# Side-chain replacements in a nanobody against a DUF3168 domain-containing protein

The target was a bacterial DUF3168 domain-containing protein.

Target sequence: MEEWENTLKEIFNEIDDYLEDMYGGLYPLHPSRSSRGATANKSYDGLFDVGASFSAGYGSQYGRGWIFDIHIATLTQVSSDIRDKIYDDAVRILQALLSEHYPDRNIRVEKDGSVFKIFGDLKILYKKPD

Starting nanobody, numbered sequentially: DVQLVESGGGLVQAGGSLGLSCAASGTLFNIARKGWYRQAPGKQREMVATSIIGDIAFYADSAKGRFTISRDNAKNTVYLQMNSLKPEDTAVYYCNYKWRRGGGKSERYWGQGTQVTVSS

Co-folded model of the target and the binder:
């Protein structure tokens, strides 16, 4: 039904694969976390859970959009420097892949307070059911 | 079929430079990512540098400022220029291409590797 959501999942899987390759050895997994590749959903295994959740935009300067989030599944304290590196890499990949999939649309990723937000010309991305 | 062939490895003294290349043969489709990985004896394979669509490149901390990934799309070739080499850079270096297939699937292809040995 939601072509946009399927495309986002593909993009998040690519980001997750990159983050696991580059950073996956930095921290021990949370004891409840499955090893990388042990599940059918990259969000449920390995060190990284990459996703987004819809935001109606209340109180946001950017309005409606999707809050981009990376959860690092470890009990180890992750320094702000390392967290910033991970997000910087991920956001650069995210913007590049969004531009590849939707070259004719104004879709941006920007910091909105303490979170990153995907916003812009999103309403056209939903196709009507046949 | 796609084959990846690495070249440019060898023996070099610490502080020296080497340029690696990886030529892809066969018809290349929708390439999502190209990268260089290395594996030292007794260690896990690690990503060293990667190139994602456009000119976006990422480097492991151990490689930043010393290594540069580049590509020549007309020759289907990706390069790794390695400068200021250290003995801890000694490893077999592998190139890896990742093709995007529809439906969220992708395939990775690996070369056979090229040995880089850095003497002190």
């Amino acid at each position: 039904m939601e072509e946009w959501e399927n495309t986002l999942k593909e993009i998040f899987n690519e980001i997750d694969d990159y983050l696991e390759d580059m950073y996956g050895g930095l921290y021990p997994l949370h004891p409840s976390r499955s090893s990388r590749g042990a599940t059918a959903n990259k969000s449920y295994d390995g060190l990284f859970d990459v996703g987004a959740s819809f935001s109606a935009g209340y109180g946001s300067q950017y309005g409606r959009g999707w809050i981009f989030d990376i959860h690092i599944a470890t009990l180890t304290q992750v320094s702000s420097d390392i967290r910033d590196k991970i997000y910087d890499d991920a956001v650069r990949i995210l913007q590049a892949l969004l531009s590849e999939h939707y070259p004719d649309r104004n879709i941006r990723v920007e910091k909105d307070g303490s979170v990153f937000k995907i916003f812009g010309d999103l309403k056209i991305l939903y196709k009507k059911p046949d | 079929d796609v084959q990846l062939v690495e070249s440019g490895g060898g023996l070099v003294q610490a502080g020296g430079s080497l340029g690696l290349s990886c030529a892809a043969s066969g018809t290349l489709f929708n390439i999502a990512r190209k990268g260089w990985y290395r594996q030292a004896p007794g260690k896990q394979r690690e990503m060293v540098a990667t190139s994602i669509i456009g000119d976006i490149a990422f480097y492991a901390d151990s490689a930043k400022g010393r290594f540069t990934i580049s590509r020549d799309n007309a020759k289907n070739t990706v390069y790794l220029q390695m400068n200021s080499l250290k003995p801890e850079d000694t490893a077999v270096y592998y190139c890896n291409y990742k093709w995007r297939r529809g439906g969220g699937k992708s395939e990775r292809y690996w070369g056979q590797g090229t040995q880089v040995t850095v003497s002190s």

All structures and effects described here were computed, and none was confirmed by experiment.

## Arg33→Tyr + Arg108→Glu

With Arg33→Tyr + Arg108→Glu, the nanobody was expected to bind far less tightly than the starting design, which remained the incumbent. Arg33 in CDR1 and Arg108 in CDR3 had both formed salt bridges with target Asp17 and Asp21. The variant could not be placed reliably, plausibly because it lost positive charge and brought a carboxylate to this acidic patch.

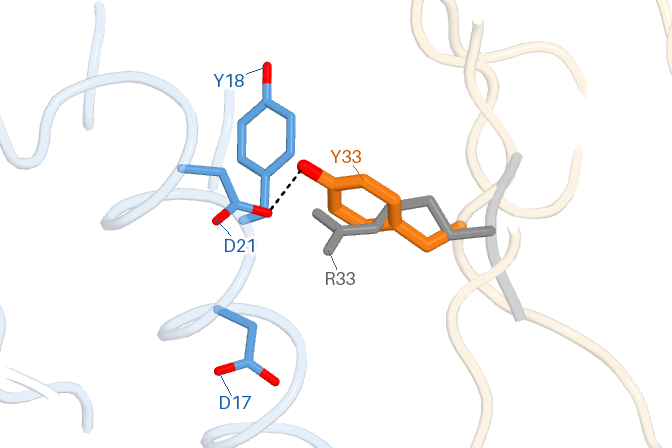
Arg33→Tyr beside target Asp17, Tyr18 and Asp21, with the old side chain gray, the new one orange and target residues blue. Each close-up shows one of several predicted models, with close polar atoms joined by dashes; the text counts only contacts that most of the models share.

## Gly103→Gln + Ser106→Ala

Under Gly103→Gln + Ser106→Ala, predicted binding was far worse, and the pair was discarded. These CDR3 residues had only grazed target Glu10 and Glu14, respectively, so their contacts did not explain why no dependable complex emerged. The loop may have needed glycine's flexibility.

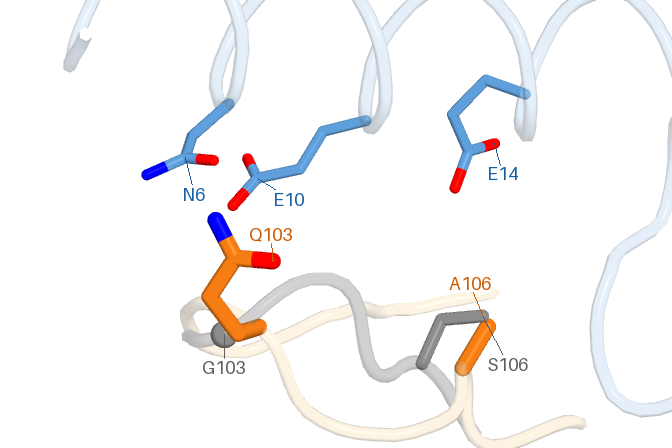
Gly103→Gln + Ser106→Ala laid onto the earlier pose, near target Asn6, Glu10 and Glu14.

## Ile53→Phe + Phe58→Glu

When Ile53→Phe + Phe58→Glu was introduced, modelled binding declined sharply, and the incumbent stood. In CDR2, Ile53 had rested against target Ala96, Leu97 and Glu100, and Phe58 against target Tyr18, Asp89, Arg92 and Ile93. The variant's placement was uncertain. Extra bulk at 53, or a carboxylate near target Asp89, could have been responsible.

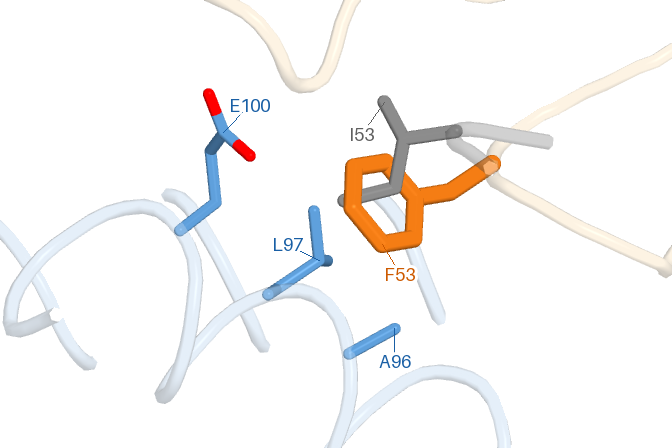
Ile53→Phe with target Ala96, Leu97 and Glu100.

## Ile52→Gly

The Ile52→Gly mutant was predicted to bind far less avidly than the incumbent and was dropped. Ile52 in CDR2 had lain against target Ile93, and without its side chain no convincing arrangement was found. Glycine probably removed hydrophobic support and may also have loosened the loop.

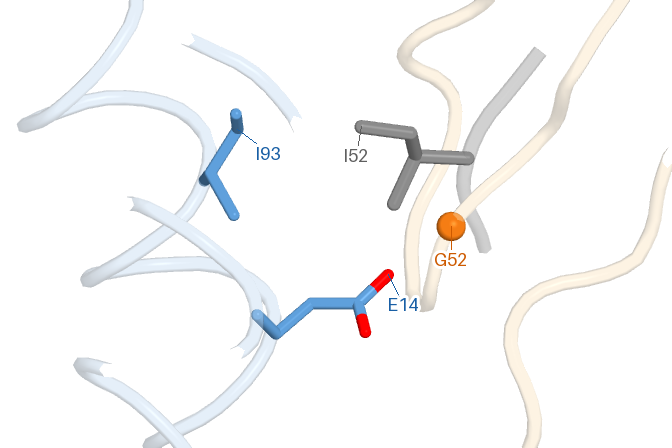
Ile52→Gly with target Glu14 and Ile93.

## Ile53→Val + Lys105→Asp

The Ile53→Val + Lys105→Asp variant's computed affinity increased, making it the incumbent. The smaller valine still met target Ala96, Leu97 and Glu100, while CDR3 position 105 made no persistent contact before or after. Binder Lys98 gained packing against target Glu14 and Asp17, suggesting a loop adjustment, but neither replacement could be credited alone.

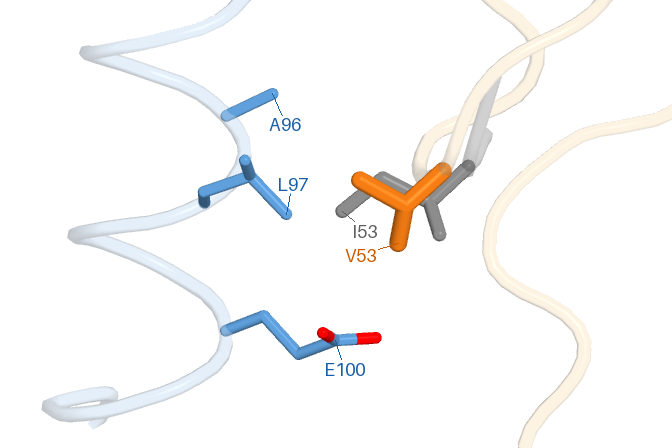
Ile53→Val with target Ala96, Leu97 and Glu100.

## Ala32→Asn + Arg101→Leu

With Ala32→Asn + Arg101→Leu, the nanobody was expected to bind less tightly, and neither was kept. Asn32 in CDR1, like alanine, only brushed target Glu14. Leu101 in CDR3 settled against target Glu10, Glu14, Leu97 and His101, where arginine had made no lasting contact, while binder Lys98 lost its packing against target Asp17. Removing positive charge near an acidic surface may have outweighed the added contact.

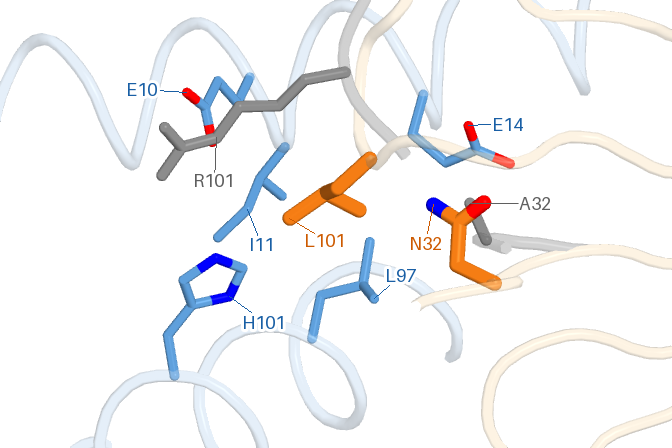
Ala32→Asn + Arg101→Leu, the old binder laid onto the new pose, with target Glu10, Ile11, Glu14, Leu97 and His101.

## Ile56→Leu

Under Ile56→Leu, predicted binding was better, and the replacement was carried forward. This CDR2 residue kept its contact with target Arg92 and now reached Ile93. Leucine branches farther from the backbone, which presumably suited the helix surface. The gain came although target Glu14 lost a salt bridge with binder Arg33 and packing with binder Lys98.

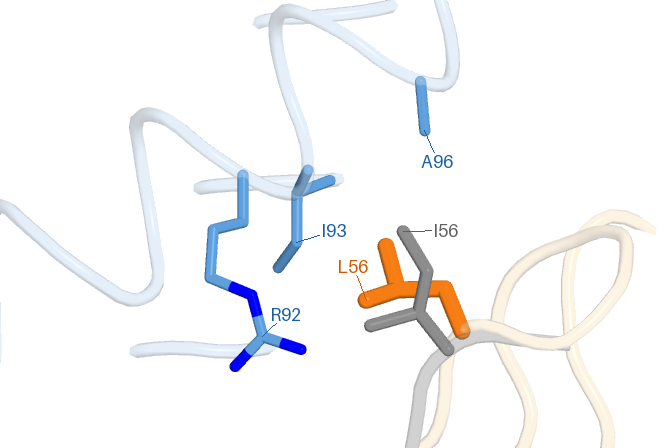
Ile56→Leu with target Arg92, Ile93 and Ala96.

## Ala32→Val

When Ala32→Val was introduced, modelled binding held roughly steady, so the incumbent kept alanine. Valine packed against target Glu14, which alanine had scarcely reached, but a small nonpolar contact with a charged residue apparently added little.

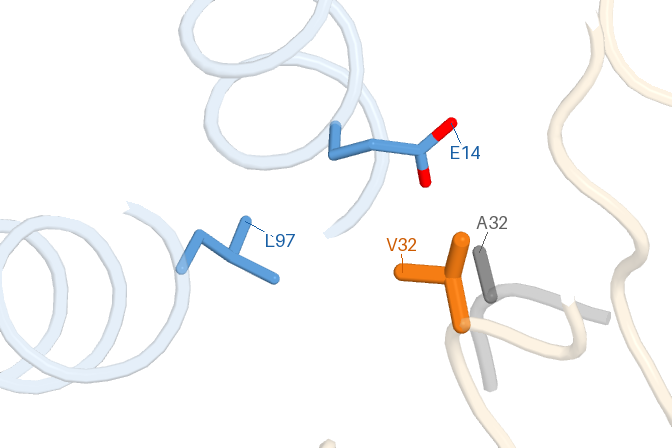
Ala32→Val with target Glu14 and Leu97.

## Ala32→Arg + Phe58→Tyr

The Ala32→Arg + Phe58→Tyr mutant was predicted to bind far less avidly and was set aside. It yielded no trustworthy pose. Arginine might have crowded the space by target Glu14, or tyrosine's hydroxyl might have fitted poorly among target Tyr18, Asp89, Arg92 and Ile93; the trial did not separate these possibilities.

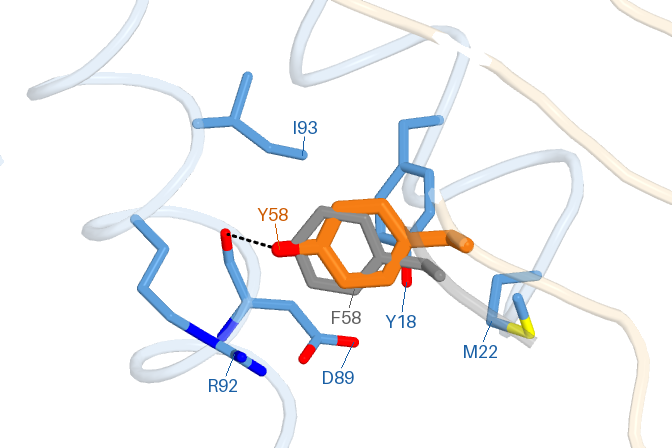
Phe58→Tyr with target Tyr18, Met22, Asp89, Arg92 and Ile93.

## Lys98→Arg + Ser106→Thr

The Lys98→Arg + Ser106→Thr variant's computed affinity increased, and it became the incumbent. In CDR3, Lys98 had formed a salt bridge with target Asp17, whereas Arg98 held no stable contact. Thr106 instead packed against Asp17 and hydrogen-bonded to it, where serine had merely skimmed target Lys42.

Binder Arg33 traded its salt bridge with target Asp21 for bridges with Glu14 and Glu100, and binder Val53 lost its packing against that same Glu100. The benefit may have come from this wider rearrangement and could not be assigned to either replacement.

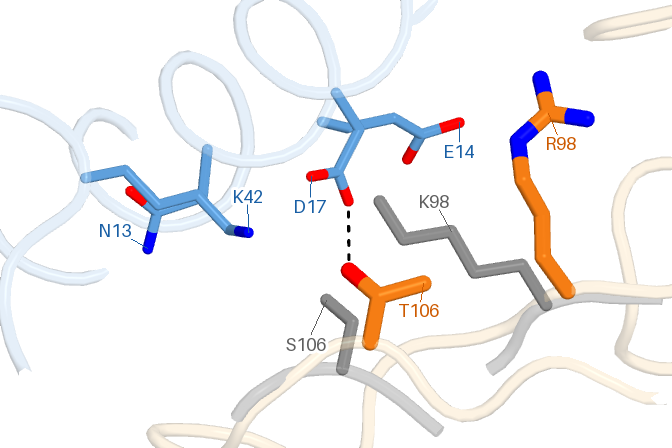
Lys98→Arg + Ser106→Thr with target Asn13, Glu14, Asp17 and Lys42.

## Phe58→Ile

With Phe58→Ile, the nanobody was expected to bind far less tightly, and phenylalanine was retained. The ring had fitted against target Tyr18, Asp89, Arg92 and Ile93, whereas isoleucine gave no well-defined complex. Hydrophobicity alone therefore seemed insufficient, and the flat aromatic shape probably mattered.

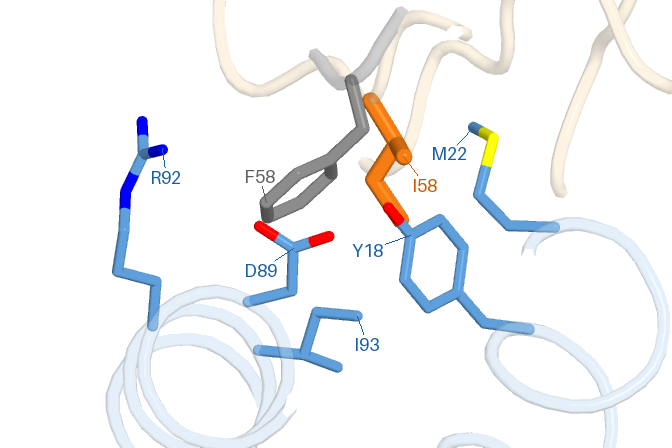
Phe58→Ile laid onto the earlier pose, with target Tyr18, Met22, Asp89, Arg92 and Ile93.

## Arg100→Glu

Under Arg100→Glu, predicted binding was essentially unaffected, and the incumbent stayed. Arg100 in CDR3 had formed a salt bridge with target Glu10 but lay near the like-charged Lys42. The glutamate packed against target Glu10 and Asn13 and hydrogen-bonded to the latter, while approaching the like-charged Asp17. Binder Gly104 and Thr106 gained hydrogen bonds to target Lys42, and binder Gly103 lost its bond to target Glu10. Gains and losses apparently cancelled.

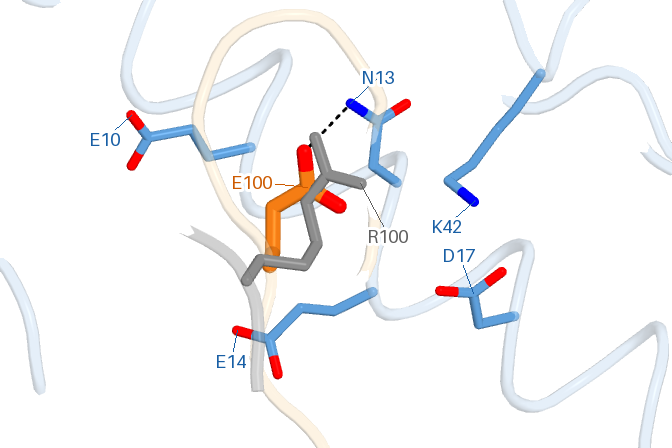
Arg100→Glu with target Glu10, Asn13, Glu14, Asp17 and Lys42.

## Thr50→His + Ile52→Trp

When Thr50→His + Ile52→Trp was introduced, modelled binding declined steeply, and the pair was rejected. These CDR2 residues had sat against target Tyr18 and Ile93, respectively. The variant could not be positioned with confidence, perhaps because one or both larger rings overfilled a close-fitting region.

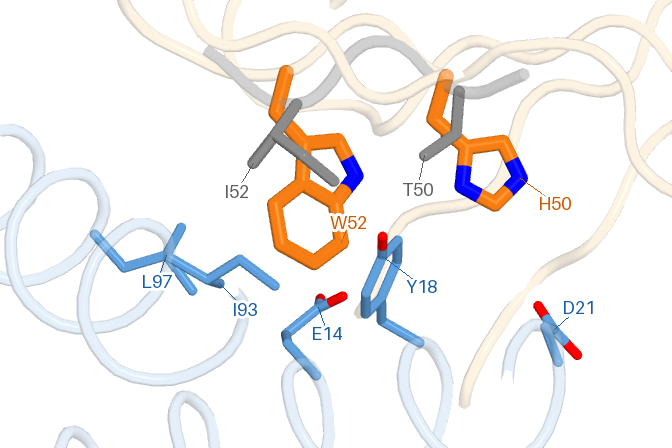
Thr50→His + Ile52→Trp with target Glu14, Tyr18, Asp21, Ile93 and Leu97.

## Phe58→Gln + Arg108→His

The Phe58→Gln + Arg108→His mutant was predicted to bind far less avidly and was not adopted. It gave up both the ring beside target Tyr18 and Ile93 and the arginine paired with target Asp21, and its binding mode was unresolved. Polar glutamine and a shorter, mostly neutral histidine were probably poor substitutes.

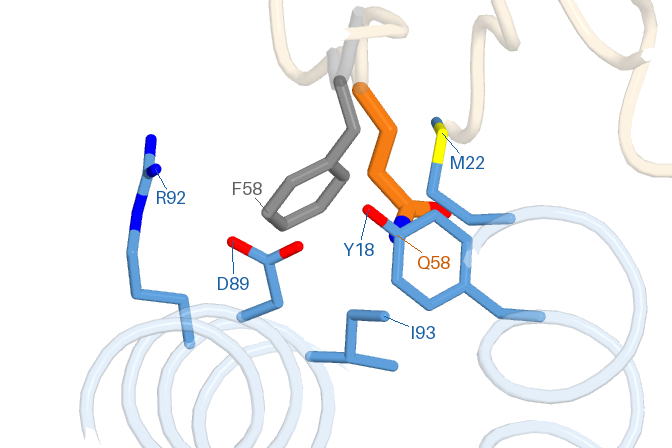
Phe58→Gln laid onto the earlier pose, with target Tyr18, Met22, Asp89, Arg92 and Ile93.

## Phe58→Asp + Arg108→Tyr

The Phe58→Asp + Arg108→Tyr variant's computed affinity decreased greatly, leaving the incumbent unchanged. Again no reliable complex resulted. Aspartate would replace the ring with negative charge near target Asp89, and tyrosine could not keep the salt bridge to target Asp21; either might explain the loss.

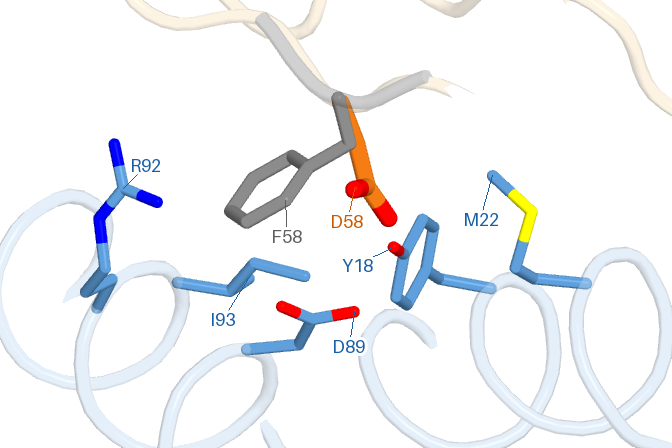
Phe58→Asp laid onto the earlier pose, with target Tyr18, Met22, Asp89, Arg92 and Ile93.

## The final design and the target's preferences

The best design carried Ile53→Val + Ile56→Leu + Lys98→Arg + Lys105→Asp + Ser106→Thr. Its interface was modelled confidently, and its predicted binding was far better than that of the starting nanobody.

Final sequence: DVQLVESGGGLVQAGGSLGLSCAASGTLFNIARKGWYRQAPGKQREMVATSIVGDLAFYADSAKGRFTISRDNAKNTVYLQMNSLKPEDTAVYYCNYRWRRGGGDTERYWGQGTQVTVSS

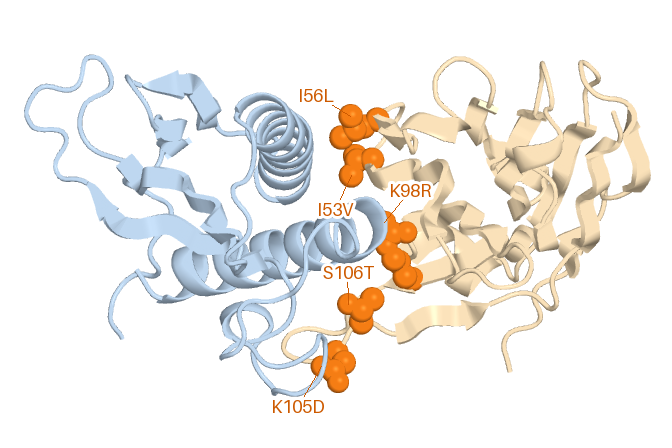
The final complex, with the target pale blue, the binder pale orange and side chains differing from the start as orange spheres.

The predictions favored close packing of CDR2 around target Tyr18, Arg92 and Ile93: phenylalanine at 58, a medium-sized aliphatic residue at 52 and leucine at 56, alongside the compact Thr50. Untested framework contacts flanked this patch, with binder Tyr37 hydrogen-bonded to target Asp21, binder Met47 against target Tyr18 and Met22, and binder Asp61 paired with target Lys85.

Opposite the target's acidic Glu14, Asp17 and Asp21, the favored design offered arginines at 33 and 108 and a hydrogen-bonding threonine at 106, although these positions were changed only in pairs. Valine at 32 and glutamate at 100 were tolerated without benefit. The predictions argued most directly against removing the ring at 58 or the side chain at 52. On the evidence of paired replacements, they also disfavored enlarging 50 and 52 together, stripping the arginines from the acidic patch, and altering Gly103 together with Ser106.